# Designing a nanobody against a phage deaminase domain

The target is a CMP/dCMP-type deaminase domain-containing protein from unclassified Caudoviricetes, possibly just one domain of it.

Target sequence: MTPTQLCRYAATGSRDPSTKVGAVVTNADGLIVGGGFNDFPPGIPDHWWEDRELKYRGVVHAEANAILEAGRFHCLGGTIYVSAHPCRDCAKLIVASGLKKVVCPSGPWRDDPAIIATVNDAAELLQLCGIEMEEIGE

Starting nanobody: QVQLQESGGGLVQAGGSLRLSCAASAALSSFSAVGWYRQAPGKERAAAAAAFGGGATIAADSVKGRFTISRDNAKNTVYLQMNSLKPEDTAVYYCAAADRYDPNKSYWGQGTQVTVSS

In silico complex, binder last:
Amino acid sequence: MTPTQLCRYAATGSRDPSTKVGAVVTNADGLIVGGGFNDFPPGIPDHWWEDRELKYRGVVHAEANAILEAGRFHCLGGTIYVSAHPCRDCAKLIVASGLKKVVCPSGPWRDDPAIIATVNDAAELLQLCGIEMEEIGE
Amino acid sequence: QVQLQESGGGLVQAGGSLRLSCAASAALSSFSAVGWYRQAPGKERAAAAAAFGGGATIAADSVKGRFTISRDNAKNTVYLQMNSLKPEDTAVYYCAAADRYDPNKSYWGQGTQVTVSS
């Protein structure tokens, strides 16, 4: 099982009824040092999953959860594998964490102007900051 | 220097179970992550399961519901419980750990053979 396959499996843990995303962080030696999926932090009620506005207020993206699990120190020089293209905010975290490479599917996960915009912003930021991006097929 | 030693491999019939052990020469709290990796003949080494310092775990899709990683901090030991084994699970299984404080230090065991007969 490659790290790409692992992040797809991690996505199955998500309780999001519409979009399930998983992420895995490896260090420079290829060891898995972090992993996660889009989820609420502890204390958010389950009924928030059923209201789009509340869901978006509470959900932490898979990339963020995986980076938090690895810790910034173990992200230095590493790679993050994501089952969907990162959004703008997750691209900021990827850069700030010291990761050097992102592996993810190409393009937006939905044909929606807001999603297209955040995906384009993310790709621009990653390129500007010298983060290698490897886009893969489904 | 930290050493990891695997044990518990062997020959088992399909549908059977094995429990692999990884004994560490240091406290498990000295690692940010400990995981199990496997390499089948003619294939690249691939992750099977990992456990993190915060208690979260992840396992590969091909082993969903069949493999469980756990730890015993008092014995400095990490386990891989493998149930409902299939011939495609046949591989050398390695324990590996990332040092908590040095991101450039990784520790690897020597491996234990798991063979699943049909």

The site centres on the target's Asn27 to Gly35 stretch, which runs from a loop carrying acidic Asp29 through hydrophobic Leu31, Ile32 and Val33 into a strand. Helices contribute Glu69, Ala70, Phe73 and His74, along with Leu6, Tyr9 and Thr12 near the N-terminus.

Numbering is sequential along each chain and follows no antibody scheme. All structures and outcomes here are computed, and none is measured.

## Variant 1

Problem: Does changing the binder's Asp99 to Ser compromise recognition of the target?

Solution: No, predicted recognition is about the same, and the starting design remains the baseline. This CDR3 position hydrogen-bonds to target His74 through its backbone, which serine can do as well. The neighbouring Arg100 loses its own backbone bond to His74 at no evident cost.

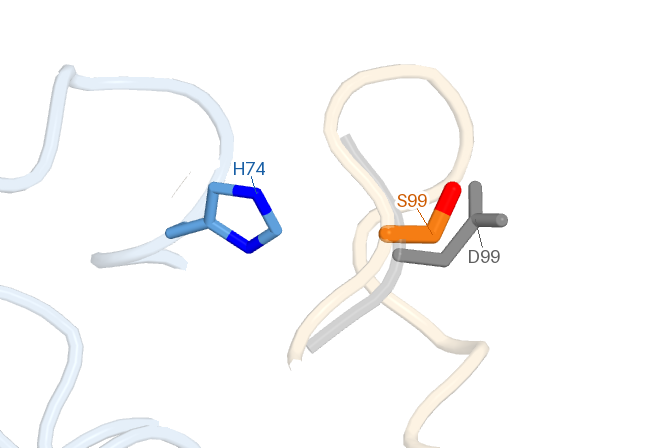
Asp99 to Ser beside target His74, with the old side chain gray, the new one orange and the target's residues blue. Each close-up shows one of several predicted models, with close polar atoms joined by dashes; the text counts only contacts that most of the models share.

## Variant 2

Problem: What is Pro103 to Gly in CDR3 likely to do to binding?

Solution: The prediction is weaker binding, so proline stays. It rests against target Phe73, whereas the glycine variant cannot be placed reliably on the target. Removing the ring may cost both nonpolar contact and loop stiffness.

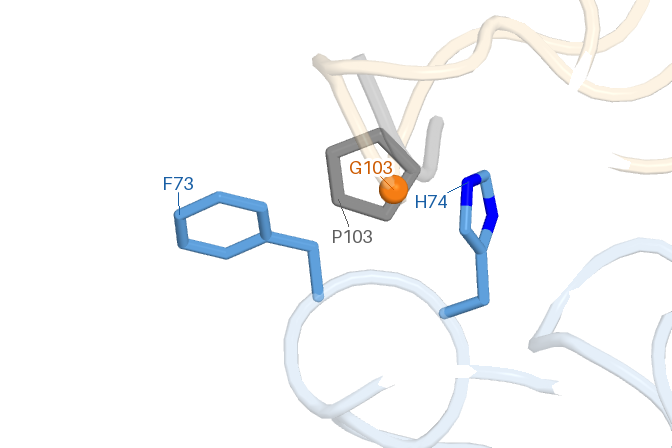
Pro103 to Gly, with target Phe73 and His74.

## Variant 3

Problem: Are Ala33 to Gly, Ala50 to Thr and Ser106 to Asp together expected to increase the binder's affinity?

Solution: No, a decrease is expected, and none is kept. In the baseline, Ala33 in CDR1 touches target Val33, Ala50 in CDR2 touches Ile32, and Ser106 in CDR3 hydrogen-bonds to Asn27 and Asp29. The variant has no dependable binding geometry. An acid beside Asp29 is a plausible liability, but the three effects cannot be separated here.

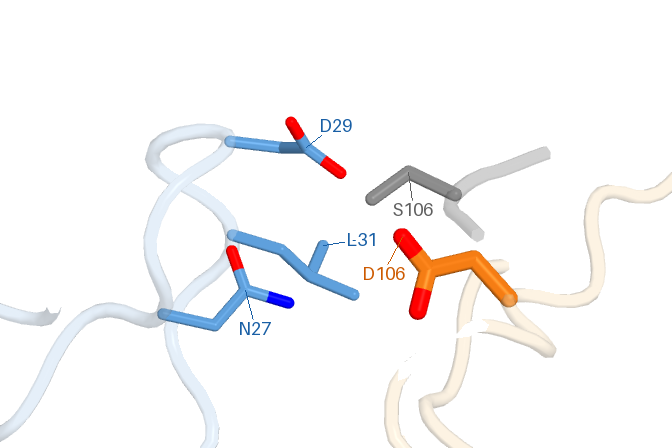
Ser106 to Asp, with target Asn27, Asp29 and Leu31.

## Variant 4

Problem: Does Ser106 to Asn compromise recognition of the target?

Solution: No, predicted recognition improves, and this becomes the baseline. Like serine, asparagine hydrogen-bonds to target Asn27 and Asp29 and lies against Leu31. It gains no new partner, so the benefit may come from its longer, neutral side chain meeting the same ones with better geometry.

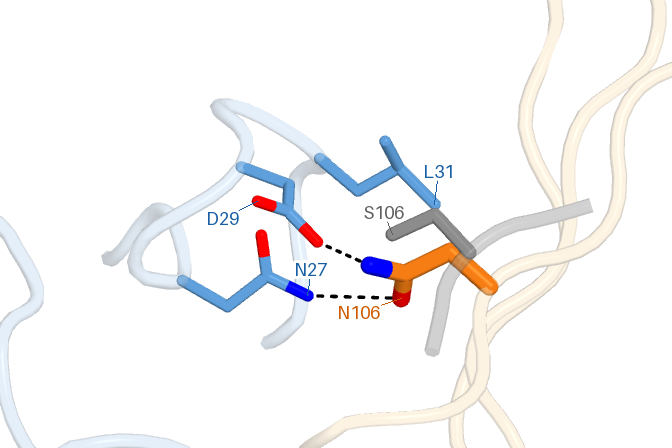
Ser106 to Asn, with target Asn27, Asp29 and Leu31.

## Variant 5

Problem: With Asn106 in place, what is Pro103 to Gly likely to do to binding?

Solution: It is predicted to diminish it, so proline is retained. The ring lies against target Phe73 and His74, which glycine only grazes. Binder Ala98 gains contact with His74, but Ser32 loses its packing there and Arg100 its backbone bond, suggesting that proline also helps position nearby residues.

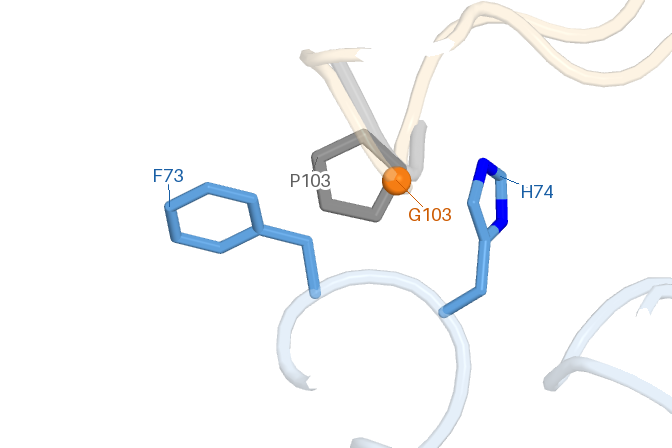
Pro103 to Gly, shown against target Phe73 and His74.

## Variant 6

Problem: Are Phe52 to Asn, Ala97 to Leu and Ala98 to Trp expected to increase affinity?

Solution: No, a large decrease is expected, and the baseline stands. Phe52 in CDR2 covers target Ile32 through Gly35 and Glu69, while the two CDR3 alanines only brush the target. No convincing complex emerges for the variant. Loss of the aromatic ring, crowding in CDR3 or both could be responsible.

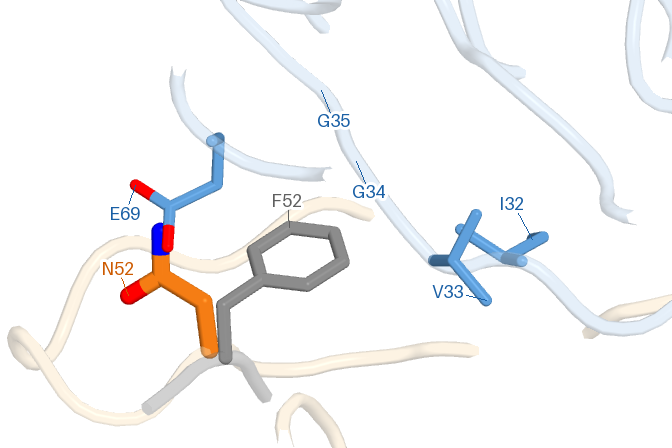
Phe52 to Asn, with the variant laid onto the earlier design's pose beside target Ile32, Val33, Gly34, Gly35 and Glu69.

## Variant 7

Problem: Does changing the binder's Ala33 to Phe compromise recognition?

Solution: Yes, predicted recognition is severely compromised, and alanine stays. Its methyl group sits against target Val33, and with phenylalanine the binder's placement becomes uncertain. There is probably no room for a ring.

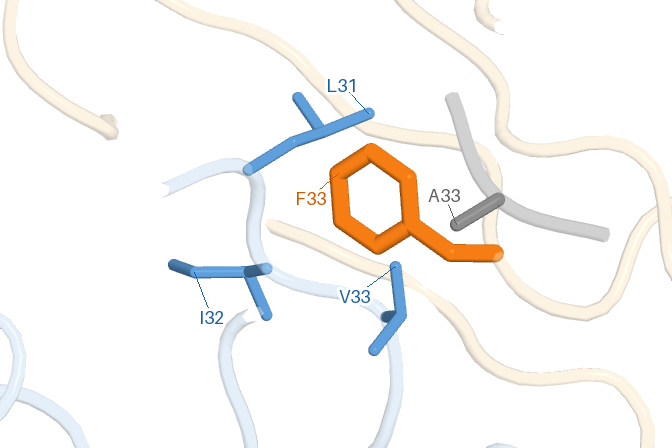
Ala33 to Phe, with target Leu31, Ile32 and Val33.

## Variant 8

Problem: What are Ala50 to Val, Ala56 to Asn and Ala59 to Tyr, all in CDR2, likely to do to binding?

Solution: Modelled binding weakens, and the set is dropped. Val50 still meets target Ile32, Asn56 adds a hydrogen bond to Glu69, and Tyr59 only skims Leu6 and Tyr9, as alanine does.

Elsewhere, binder Asp61 gains contact with target Met1 and Tyr9. However, binder Ala47 loses its backbone bond to Met1 and its contact with Ile32, and Ser32 no longer packs against His74. The binder may sit differently, though no single substitution can be blamed.

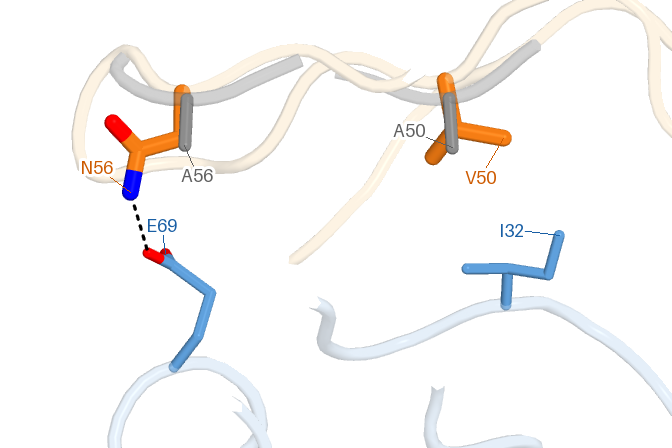
Ala50 to Val and Ala56 to Asn, with target Ile32 and Glu69.

## Variant 9

Problem: Is Ser32 to Gln in CDR1 expected to increase affinity?

Solution: Yes, an increase is expected, and Gln32 joins the baseline. Serine touches and hydrogen-bonds to target His74. Glutamine trades that bond for bonds to the backbone of Val33, Glu69 and Ala70, while lying against Val33 and His74. Its length and terminal amide appear to let it bridge the target's strand and helix.

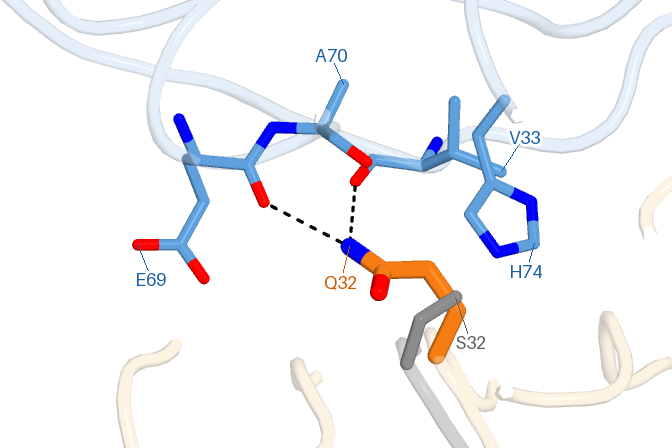
Ser32 to Gln, with target Val33, Glu69, Ala70 and His74.

## Variant 10

Problem: Do Ala98 to Val, Tyr101 to Met and Asp102 to Gly, all in CDR3, compromise recognition?

Solution: No, predicted recognition improves, and all three enter the baseline. Val98 settles against target Leu31 and Val33, which alanine scarcely reaches. Positions 101 and 102 go from no consistent contact to a light touch, Met101 on Phe73 and Gly102 on Phe73 and His74.

Binder Asn104 now meets target Asn27 and bonds to the Ala28 backbone. In exchange, binder Asp99 loses its backbone bond to His74, Pro103 its contact with His74, and Asn106 its packing against Asp29. Better hydrophobic filling and a reshaped loop are plausible causes, but the gain belongs to the set.

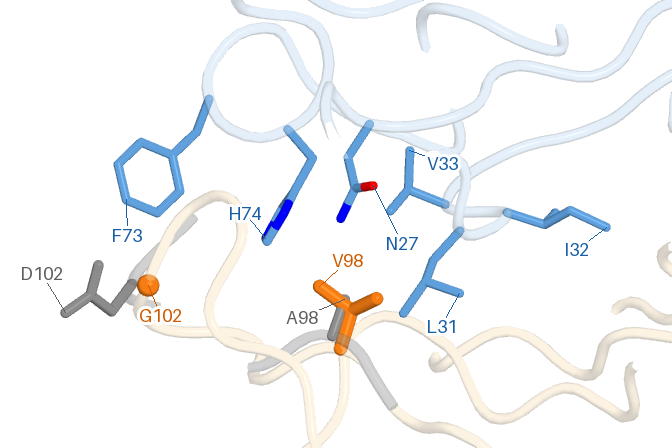
Ala98 to Val and Asp102 to Gly, with target Asn27, Leu31, Ile32, Val33, Phe73 and His74.

## Variant 11

Problem: What is Val98 to Gln likely to do to binding?

Solution: It is predicted to diminish it sharply, so valine stays. Valine fits against target Leu31 and Val33, while the glutamine variant finds no reliable bound position. A longer, polar side chain probably suits this hydrophobic spot poorly.

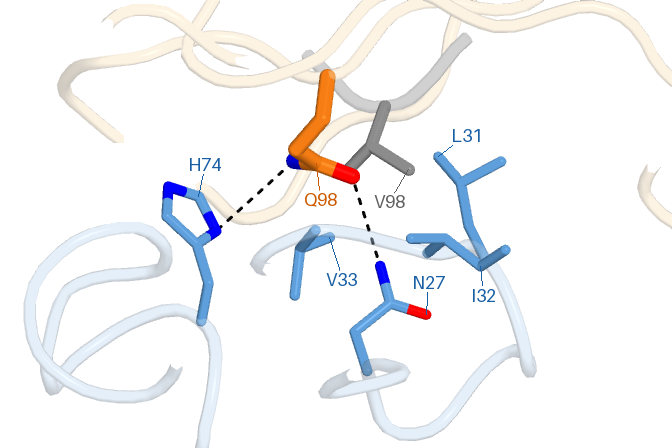
Val98 to Gln, with target Asn27, Leu31, Ile32, Val33 and His74.

## Variant 12

Problem: Is Asn106 to Asp expected to increase affinity?

Solution: No, a large decrease is expected, and asparagine is retained. Aspartate still touches target Leu31, but loses the hydrogen bonds to Asn27 and Asp29 and puts a negative charge near Asp29. Binder Asn104 also lets go of Asn27 and Ala28, while Ile58 shifts from target Val24 to Gly35 and Asp99 regains its bond to His74. Since asparagine and aspartate are similar in size, repulsion and the missing hydrogen-bond donor are the likely causes.

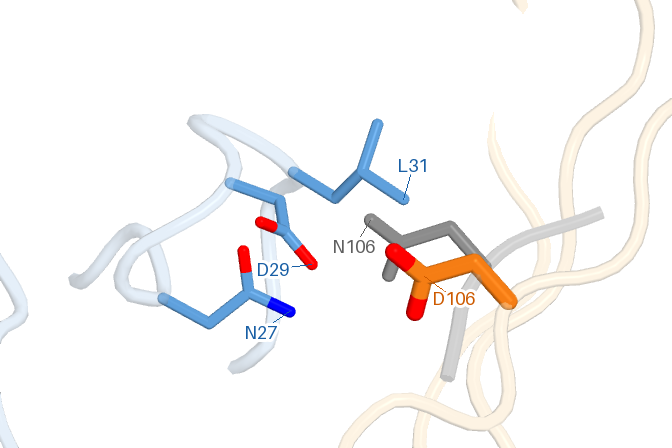
Asn106 to Asp, with target Asn27, Asp29 and Leu31.

## Variant 13

Problem: Do Ala56 to Lys, Met101 to Tyr and Asn104 to Ser compromise recognition?

Solution: Yes, predicted recognition suffers, and none is carried forward. Lys56 only brushes target Gly35 and Glu69, forming no salt bridge, and Tyr101 loses methionine's faint contact with Phe73. Ser104 gives up Asn27 and Ala28 for a hydrogen bond to His74, which the backbone of binder Asp99 also engages. Leaving the target loop may be the cost, but that substitution is not tested alone.

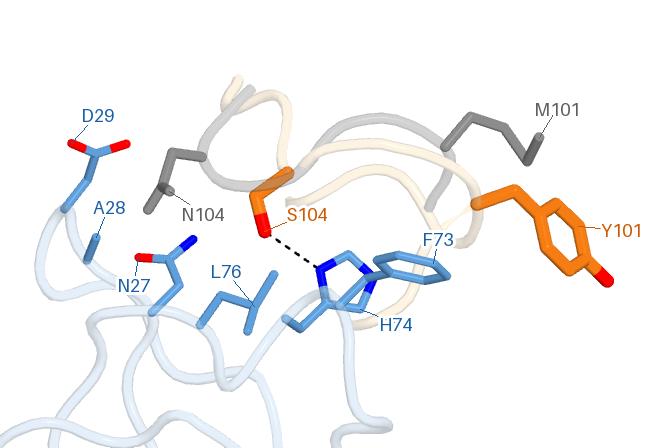
Asn104 to Ser and Met101 to Tyr, with target Asn27, Ala28, Asp29, Phe73, His74 and Leu76.

## Variant 14

Problem: What is Gln32 to Ser likely to do to binding?

Solution: Computed binding falls, so glutamine stays. Serine recovers its hydrogen bond to target His74 but loses the backbone bonds to Val33, Glu69 and Ala70, along with packing against Val33 and Ala70. This supports the inference that reach matters here, even with the altered CDR3.

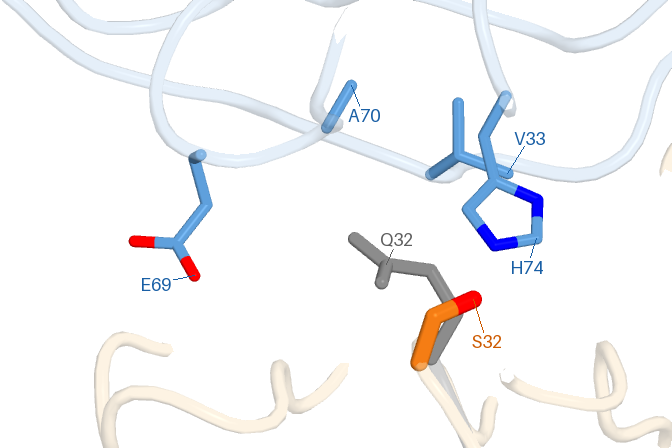
Gln32 to Ser, with target Val33, Glu69, Ala70 and His74.

## Variant 15

Problem: Is Asp99 to Lys expected to increase affinity?

Solution: No, a decrease is expected, and the baseline is unchanged. Asp99 hardly touches target His74, whereas Lys99 makes a backbone hydrogen bond to it. Yet binder Pro103 loses Phe73, and Asn104 loses its bond to Ala28. Lysine may act indirectly, by disturbing the shape of CDR3.

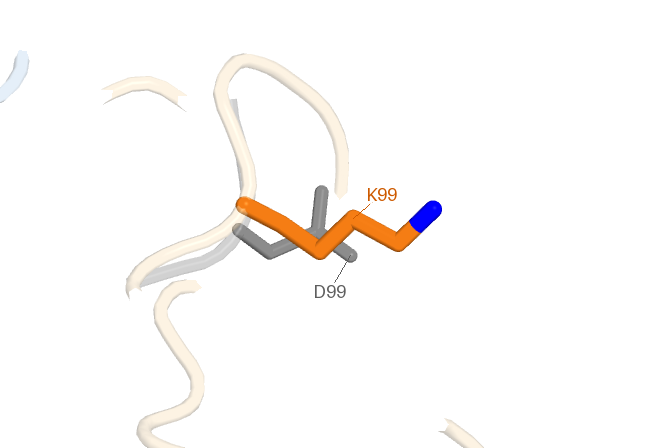
Asp99 to Lys, with no target residue close enough to be drawn.

## Variant 16

Problem: Does Phe52 to Leu compromise recognition of the target?

Solution: No, predicted recognition is essentially unaffected, and the baseline keeps phenylalanine. Leucine holds on to target Val33, Gly34 and Glu69 but gives up Ile32 and Gly35, and binder Gln32 stops packing against Ala70. A smaller hydrophobic side chain appears to cover enough of this surface.

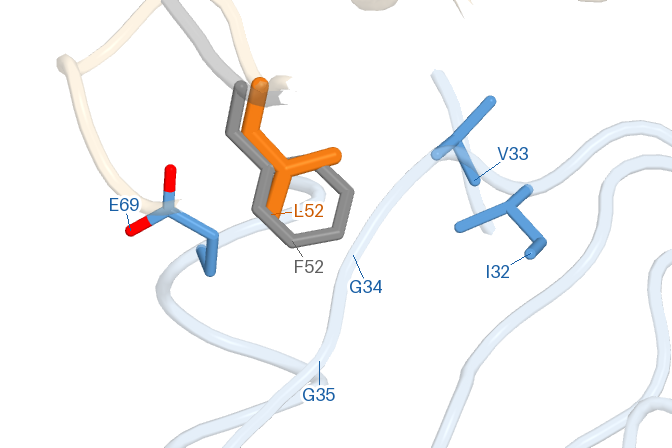
Phe52 to Leu, with target Ile32, Val33, Gly34, Gly35 and Glu69.

## The final design

The best design is variant 10, which carries Ser32 to Gln, Ala98 to Val, Tyr101 to Met, Asp102 to Gly and Ser106 to Asn. It is predicted to bind far better than the starting nanobody, and its interface is modelled with confidence.

Final sequence: QVQLQESGGGLVQAGGSLRLSCAASAALSSFQAVGWYRQAPGKERAAAAAAFGGGATIAADSVKGRFTISRDNAKNTVYLQMNSLKPEDTAVYYCAAVDRMGPNKNYWGQGTQVTVSS

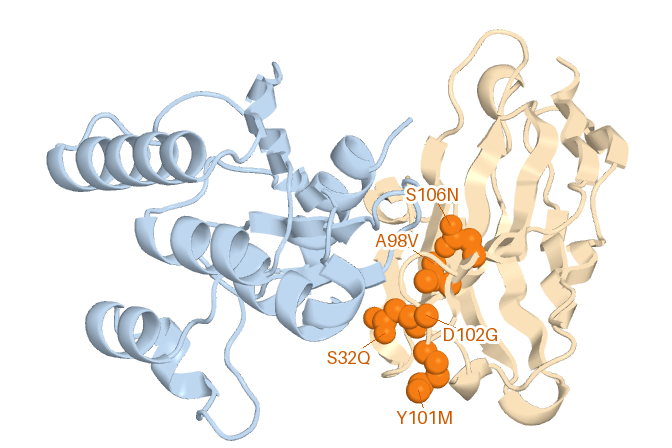
The whole final complex, with the target pale blue, the binder pale orange and the side chains that differ from the start as orange spheres.

## What this target wants from a binder

The predictions favor close hydrophobic cover over target Leu31, Ile32 and Val33. Binder Tyr37, Ala47, Ala50, Phe52, Ala96, Val98 and Trp108 supply it, so the framework contributes alongside the loops. Position 52 does about equally well with phenylalanine or leucine, while position 98 favors a compact nonpolar side chain.

Around that patch, they favor neutral amides: Gln32 to reach the target's strand and helix backbone, and Asn106 to bond with Asn27 and Asp29. Asn104 may help at Ala28, though the evidence is less direct. Position 103, against target Phe73, favors proline over glycine.

The predictions argue most strongly against an acid at binder position 106, a bulky ring at 33 and a long polar side chain at 98, and less strongly against lysine at 99. They also suggest that a new hydrogen bond is worth little if established contacts are lost elsewhere.